Designing a nanobody against a Geothrix VapC toxin

A loop glutamate, with two more acidic residues just beyond it at the start of a helix, is the landmark of this site. The target is a VapC family toxin of a type II toxin-antitoxin system, from an unclassified Geothrix, and the sequence may cover just one domain.

Target sequence: MKRFLLDSNVCIACLRRKPWALKALAGVSRASVAVSPLTVGELVIGAHLSEDPNRELSKVEEFLRPIQVLPFGREEAYQWAALDAQLRRLGNRIETEDAMIAATALAHEMILVTGNTKHFNRVKGLKVVDWEHHPPKGGSGS

Starting nanobody: EVQLVESGGGLVQAGGSLRLSCVASGINVLLHRMAWYRQPPGNERDWVATIFAGFTDYADSVKGRFTVSRDNAKNTLYLQMNSLEPEDTATYYCWDRFDQIWGQGTLVTVSS

Modelled complex:
């Protein structure tokens, strides 16, 4: 079963109820979808900074309830360090948070779902998909 | 409608300085994860700097020379570029990571 790691922009699109994001998420099993703790942090920061933090936090918590939150521990850290060092040597460094999310996807053999596919194509071995322009087919969930 | 409009690019001699501006509409720039990218001629877009919730991060090639900042009153993102090198020649783009929206870009040319 294919498993998907959602980038922050995908989660935010779902929370803002963008039709492409809701439709894409409905096309896969929630059991096949995960987020990094970095993404969780970004969503919760956004809620705290909003005009109604309690309401926005409730929306974030409801969105995350069926979704696995992956660890960022020793395995992910080693993967991140190797990736970041490789990109630096090539002059192709990416934003630190993006490198850590990519490392999480690599460590768990997941497909990264993001709108910034060209950015992540620099990461060797990472599978990337853009659900806005290439929605999941109905073959992987209901 | 979210729009990002960059300005401040131009021709400058090596060792010089420029300040780029990115005026946002349709979002509050202070609440979004904002970034600068650049695209050298004939190359892919490269990450330059990010600002979110008071945190900043920089590509190694610009660290210590470039500074990203924001202005509440003007809903504007800035990139202060000092000690410019010919390798900094590129079209510079403002990016809203949360909405996945790019500006049109502003060209910076650094002559040797």
């Amino acid at each position: 079963m294919k498993r998907f790691l959602l980038d922050s922009n995908v989660c935010i699109a779902c929370l803002r109820r963008k039709p492409w994001a809701l439709k894409a998420l409905a096309g896969v099993s929630r059991a096949s979808v995960a987020v990094s703790p970095l993404t969780v942090g970004e969503l919760v920061i956004g809620a705290h900074l909003s005009e109604d933090p309690n309401r926005e936090l409730s929306k974030v918590e409801e969105f995350l309830r069926p979704i696995q939150v992956l660890p960022f521990g020793r395995e992910e850290a080693y993967q991140w360090a190797a990736l970041d060092a490789q990109l630096r040597r090539l002059g192709n460094r990416i934003e630190t948070e993006d490198a850590m999310i990519a490392a999480t996807a690599l460590a768990h053999e997941m497909i990264l779902v993001t709108g910034n596919t060209k950015h992540f194509n620099r990461v060797k071995g990472l599978k990337v998909v853009d659900w806005e322009h290439h929605p999941p087919k109905g073959g992987s969930g209901s | 409608e979210v729009q990002l409009v960059e300005s401040g690019g131009g021709l400058v001699q090596a060792g010089g300085s420029l300040r780029l501006s990115c005026v946002a509409s349709g979002i509050n720039v202070l609440l979004h994860r904002m970034a600068w990218y650049r695209q050298p001629p004939g190359n892919e877009r490269d990450w330059v700097a990010t600002i979110f919730a008071g945190f900043t991060d920089y590509a190694d090639s610009v660290k210590g020379r470039f500074t990203v900042s924001r202005d509440n009153a003007k809903n504007t993102l800035y990139l202060q570029m000092n000690s410019l090198e010919p390798e900094d020649t590129a079209t510079y783009y403002c990016w809203d990571r949360f909405d996945q929206i790019w500006g049109q870009g502003t060209l910076v040319t650094v002559s040797s």

All structures and effects on binding here are computed, not measured. Residues are numbered sequentially along each chain, not by an antibody scheme. Each design is made from the running best and compared with it, beginning with the starting nanobody, which has no reliably modelled position on the target.

Q: Is F98W predicted to be favourable or unfavourable for binding?

A: Strongly favourable, and it becomes the running best. With Phe98 in CDR3 there was no dependable complex. Trp98 rests against the target's Ile12 and Glu42 and hydrogen bonds to Glu42. Tryptophan offers a broader ring and an NH donor that phenylalanine lacks, which probably suits this partly greasy, partly acidic spot.

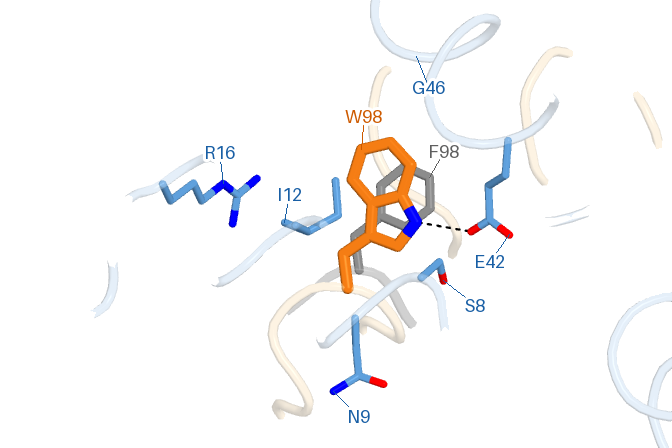
F98W near the target's Ile12, Arg16 and Glu42, with the old side chain gray, the new one orange and target residues blue. In every panel, a dashed line is a polar contact in that particular model; the description keeps to bonds found in a majority of the models.

Q: Is predicted binding diminished in the A35R variant?

A: Yes, diminished, so Ala35 stays. This CDR1 alanine only grazes the target's Glu95, whereas arginine forms salt bridges with Glu95 and Asp98. Other contacts rearrange: some appear in CDR3, but the binder's Arg33 and Phe52 lose their hold on the target's Glu42. The bulky newcomer seems to disturb more than it adds.

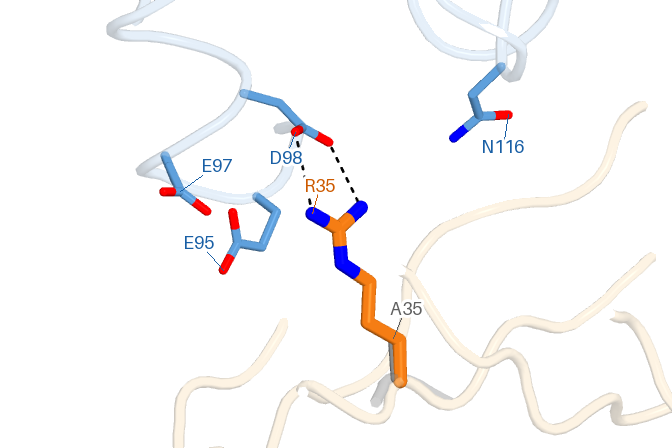
A35R beside the target's Glu95, Glu97 and Asp98.

Q: Is the A53L variant expected to bind more tightly than the running best?

A: No, far less tightly, and it is dropped. Ala53 in CDR2 brushes the target's Ile45 and Leu49, and with leucine the binder has no convincing placement. Although the patch is hydrophobic, it may have no room for a larger side chain.

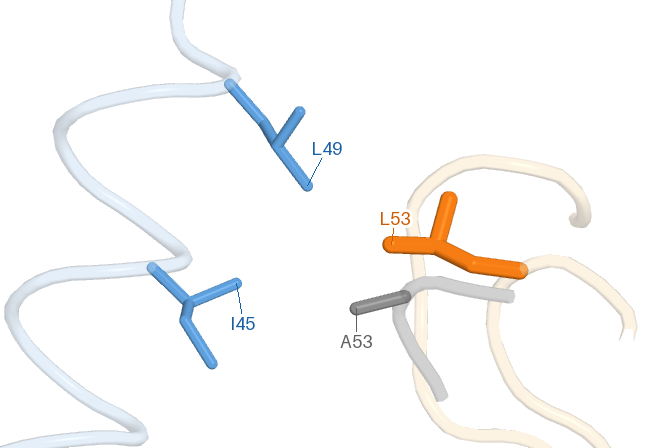
A53L beside the target's Ile45 and Leu49.

Q: Does T50K cost us any predicted binding?

A: Yes, a great deal, so Thr50 stays. This CDR2 threonine sits against the target's Glu95 and hydrogen bonds to it. Lysine could complement that charge, yet it leaves no reliable complex. It is probably too long for a place served by a short hydroxyl side chain.

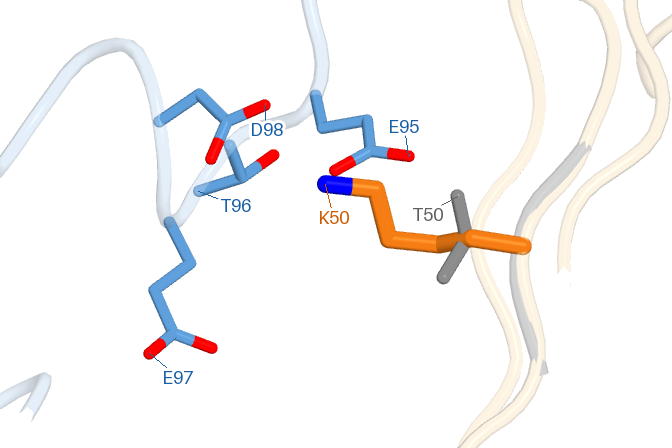
T50K laid onto the earlier design's pose, near the target's Glu95, Glu97 and Asp98.

Q: Is W95G computed to be favourable or unfavourable for binding?

A: Very unfavourable, and it is discarded. The binder's Trp95, at the base of CDR3, leans on the target's Asn116. With glycine, the modelled docking becomes uncertain. Removing the ring takes away that contact surface, and glycine may also loosen the loop.

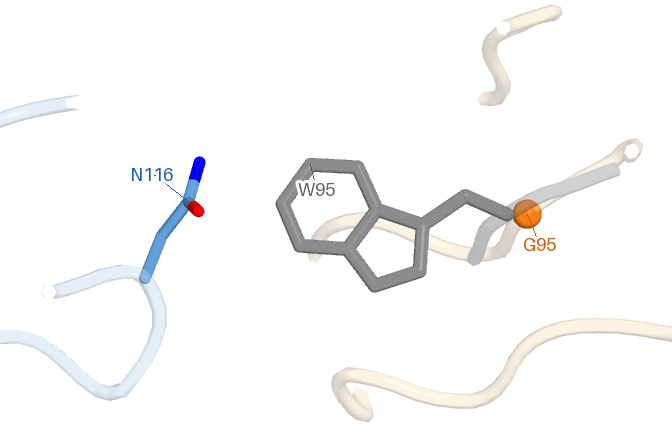
W95G beside the target's Asn116.

Q: Is modelled binding diminished in the L31A/F52D/R97K variant?

A: Yes, greatly, and none of the three is kept. In the running best, Leu31 of CDR1 touches the target's Leu49 and Ser50, and Phe52 of CDR2 covers its Glu42 and Ile45. Arg97 of CDR3 pairs with the target's Asp7 and Asp98 and hydrogen bonds to Ser8. The variant has no trustworthy pose. Lost hydrophobic surface, an acid near Glu42 and lysine's narrower bonding options could each contribute.

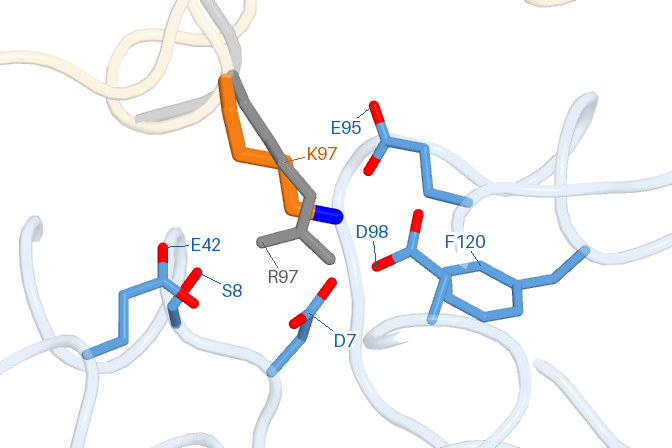
R97K laid onto the earlier design's pose, near the target's Asp7, Ser8 and Asp98.

Q: Is the D57E variant predicted to bind more tightly than the running best?

A: Yes, more tightly, and it is carried forward. Asp57 in CDR2 forms a salt bridge with the target's Arg93 and hydrogen bonds to Thr96, including its backbone. Glu57 keeps all this and also nestles against Thr96. The extra methylene apparently improves the fit while preserving the charge.

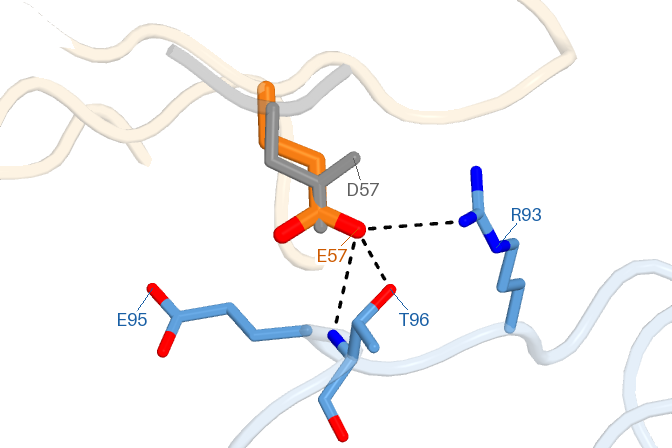
D57E beside the target's Arg93, Glu95 and Thr96.

Q: Does L31F/E57D/D99E cost us anything in expected binding?

A: Yes, the loss is large, and the running best stands. No credible complex remains. Previously the binder's Leu31 met the target's Leu49, Glu57 held Arg93 and Thr96, and Asp99 of CDR3 paired with Arg16. Since Asp57 supported a pose earlier, the collapse probably involves the bulkier Phe31, the longer Glu99 or both.

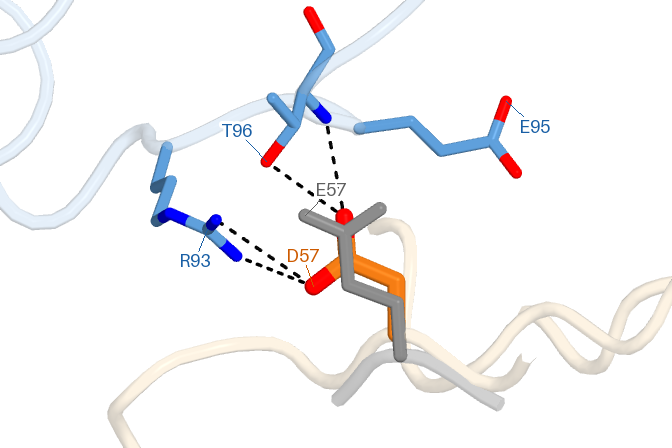
E57D beside the target's Arg93, Glu95 and Thr96.

Q: Is E57H favourable or unfavourable for predicted binding?

A: Highly unfavourable, so Glu57 remains. The glutamate grips the target's Arg93 and Thr96, but with histidine the binder finds no dependable position. Histidine cannot supply a negative partner for Arg93. As both aspartate and glutamate support a pose, the carboxylate looks important.

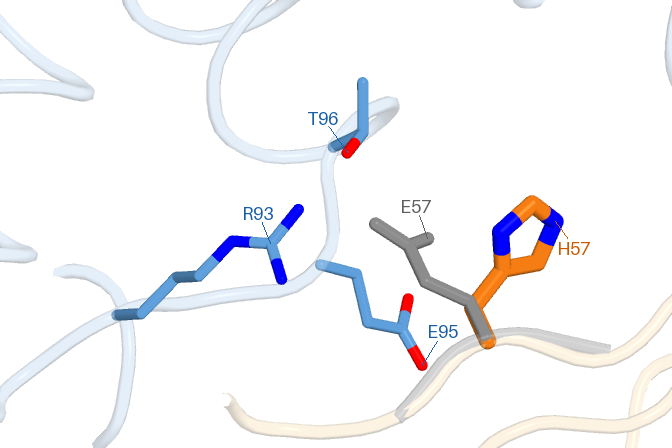
E57H laid onto the earlier design's pose, near the target's Arg93 and Thr96.

Q: Is computed binding diminished in the R33I/Y58D/W98V variant?

A: Yes, severely, and it is set aside. Arg33 in CDR1 had bridged the target's Glu42, Glu95 and Glu97, the backbone of Tyr58 in CDR2 had bonded to Arg93, and Trp98 had engaged Ile12 and Glu42. The variant cannot be placed with confidence. Isoleucine has no charge for the acids and valine has no ring or donor, but the blame cannot be divided among the three mutations.

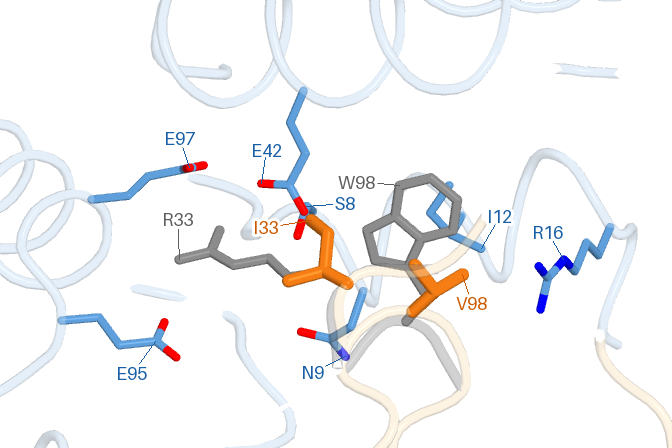
W98V and R33I laid onto the earlier design's pose, near the target's Ile12, Glu42, Glu95 and Glu97.

Q: Is the F52E variant modelled as binding more tightly than the running best?

A: No, much less tightly, so Phe52 stays. Its ring lies on the target's Glu42 and Ile45, while glutamate makes no lasting contact. The nanobody shifts, its Arg33 leaving the target's Glu42 and its Glu44 reaching Lys118. An acid probably suits neither the hydrophobic Ile45 nor the negative Glu42.

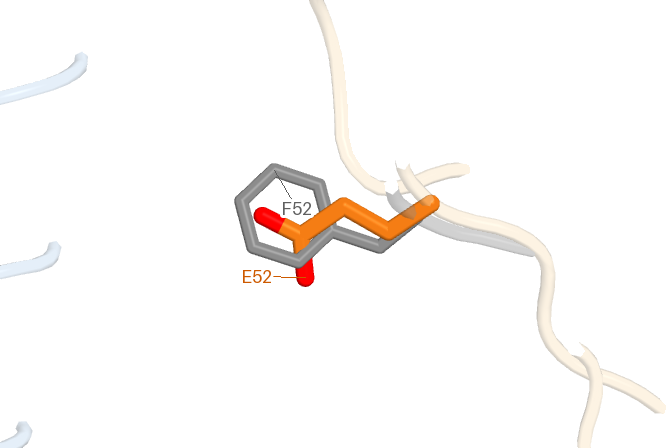
F52E with the old binder laid onto the new pose, and no target residue close enough to be drawn.

Q: Does L31I cost us anything in predicted binding?

A: No, it gains binding and becomes the running best. Isoleucine contacts the target's Leu49 just as leucine did, and the binder's Arg33 picks up a salt bridge with the target's Asp98. Branching nearer the backbone may settle CDR1 differently, though the contacts at position 31 do not explain the gain.

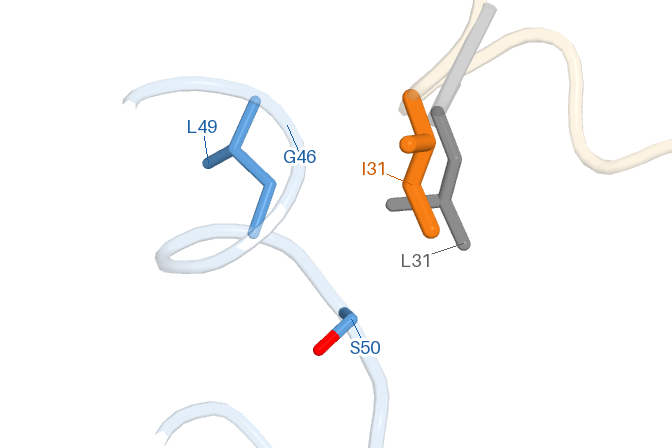
L31I beside the target's Gly46, Leu49 and Ser50.

Q: Is H32Q expected to be favourable or unfavourable for binding?

A: Neither; it looks neutral, and His32 is retained. Both side chains at this CDR1 position hydrogen bond to the target's Arg16, so glutamine seems an adequate substitute. The bridge from the binder's Arg33 to the target's Asp98 disappears, suggesting that it matters little.

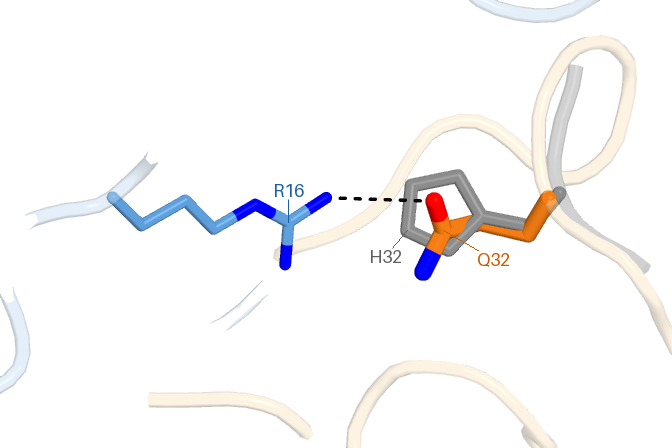
H32Q beside the target's Arg16.

Q: Is predicted binding diminished in the W95S variant?

A: Yes, diminished, so Trp95 stays. Serine loses the contact with the target's Asn116. The binder's Glu57 moves against the target's Glu95, while its Arg97 lets go of Asp7. Together with the glycine result, this suggests that the large ring both meets the target and supports CDR3.

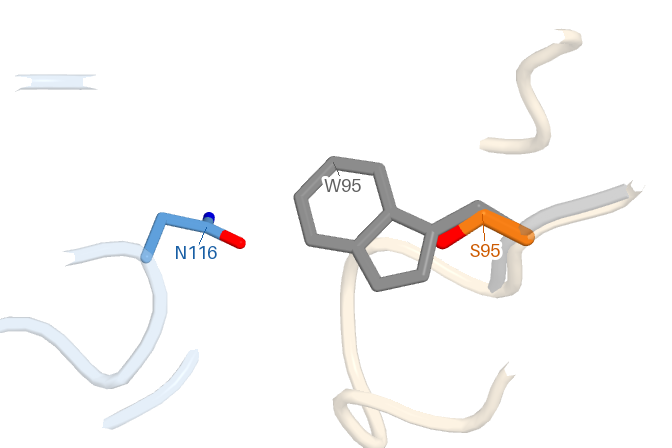
W95S beside the target's Asn116.

Q: Is the T50S variant computed to bind more tightly than the running best?

A: No, about as tightly, and Thr50 is kept. Serine preserves both the hydrogen bond and the close contact with the target's Glu95. Threonine's methyl group appears dispensable when the hydroxyl remains.

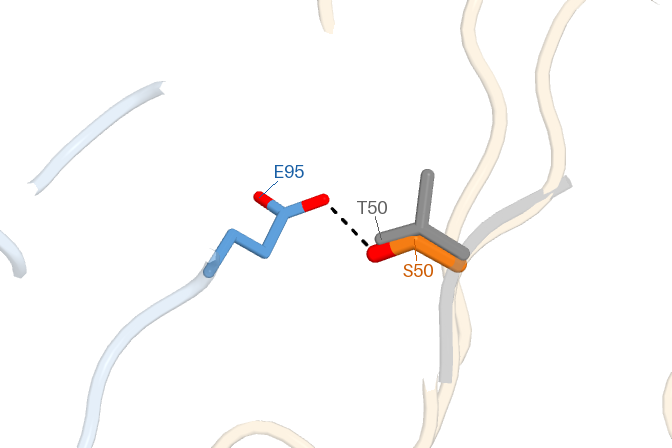
T50S beside the target's Glu95.

Q: Does F52P/Y58N/R97K cost us any modelled binding?

A: Yes, much is lost, and the design is dropped. Pro52 gives up the phenylalanine's contact with the target's Glu42 and Ile45. Asn58 only skims Arg93, to which Tyr58 made a backbone hydrogen bond. Lys97 keeps the salt bridge to the target's Asp98 but not to Asp7, and the binder's Glu57 sits near the like-charged Glu95. Any of these could contribute.

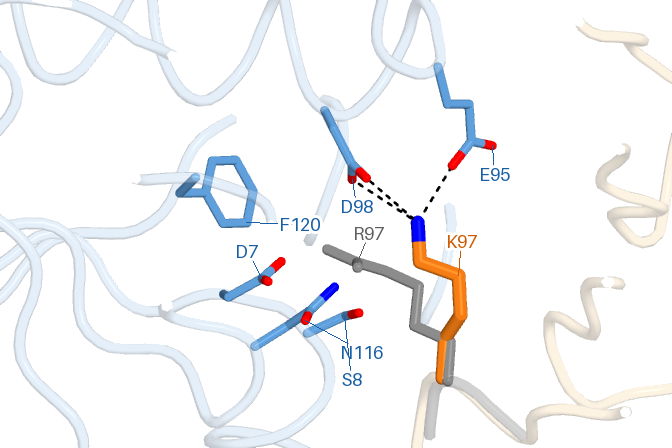
R97K beside the target's Asp7, Ser8 and Asp98.

Q: Is T50I predicted to be favourable or unfavourable for binding?

A: Sharply unfavourable, so Thr50 remains. Isoleucine is branched like threonine, but it is larger and cannot hydrogen bond to the target's Glu95, and no reliable pose results. With serine tolerated and lysine not, this position seems to need a small side chain bearing a hydroxyl.

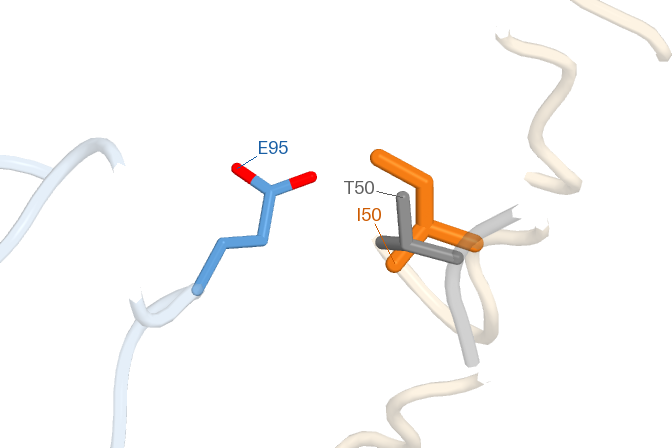
T50I beside the target's Glu95.

Q: Is expected binding diminished in the M34L/F55R/A59H variant?

A: No; it is enhanced, and all three mutations are kept. Positions 34 in CDR1 and 55 in CDR2 have no persistent target contact before or after. In CDR2, His59 lies against the target's Arg93, which Ala59 scarcely reached. The binder's Trp47 also meets Arg93 and its Glu57 meets Glu95, while His32 loses its bond to Arg16. Fuller packing around Arg93 is a plausible reason, but no single mutation can be credited.

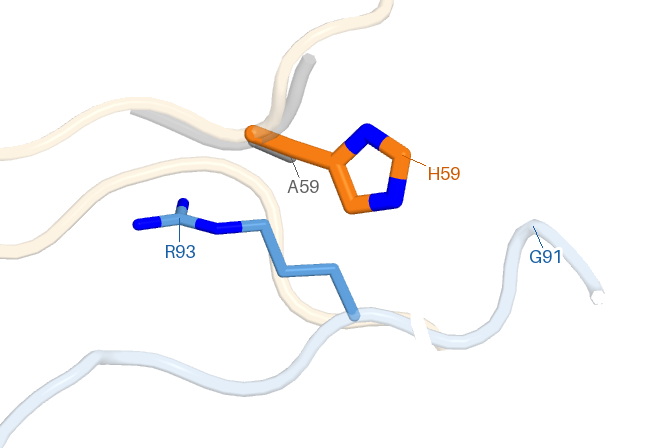
A59H beside the target's Gly91 and Arg93.

That design is the best overall. It carries L31I/M34L/F55R/D57E/A59H/F98W, has a confidently modelled interface and is predicted to bind far better than the start.

Final nanobody: EVQLVESGGGLVQAGGSLRLSCVASGINVLIHRLAWYRQPPGNERDWVATIFAGRTEYHDSVKGRFTVSRDNAKNTLYLQMNSLEPEDTATYYCWDRWDQIWGQGTLVTVSS

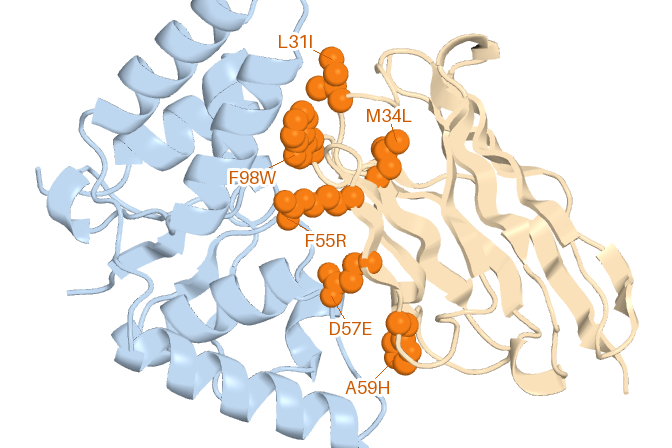
The whole final complex, with the target pale blue, the binder pale orange and side chains that differ from the start as orange spheres.

Q: What does this target want from a binder?

A: The predictions favour arginines facing its acids, with the binder's Arg33 at Glu42, Glu95 and Glu97, and its Arg97 at Asp7 and Asp98. They favour an acid at binder position 57, preferably glutamate, for the target's Arg93 and Thr96, and threonine or serine at 50 for Glu95.

Aromatic and aliphatic side chains supply the packing: Trp98 on the target's Ile12 and Glu42, Phe52 on Glu42 and Ile45, Trp95 on Asn116, and Ile31 on Leu49. The binder's Asp99 pairs with the target's Arg16 and His59 rests on Arg93, though neither was tested alone. Framework residues, never varied here, complete the interface, with Trp47 on the target's Arg93 to Glu95, Tyr37 on His119, Asp46 at Arg122 and Asp60 at Arg88.

The predictions weigh against bulky replacements at binder positions 35, 50 and 53, an acid at 52, a small residue at 95 and loss of the charge at 57. Even beside this acidic patch, an added positive charge is not enough to improve predicted binding; the side chain apparently has to fit as well.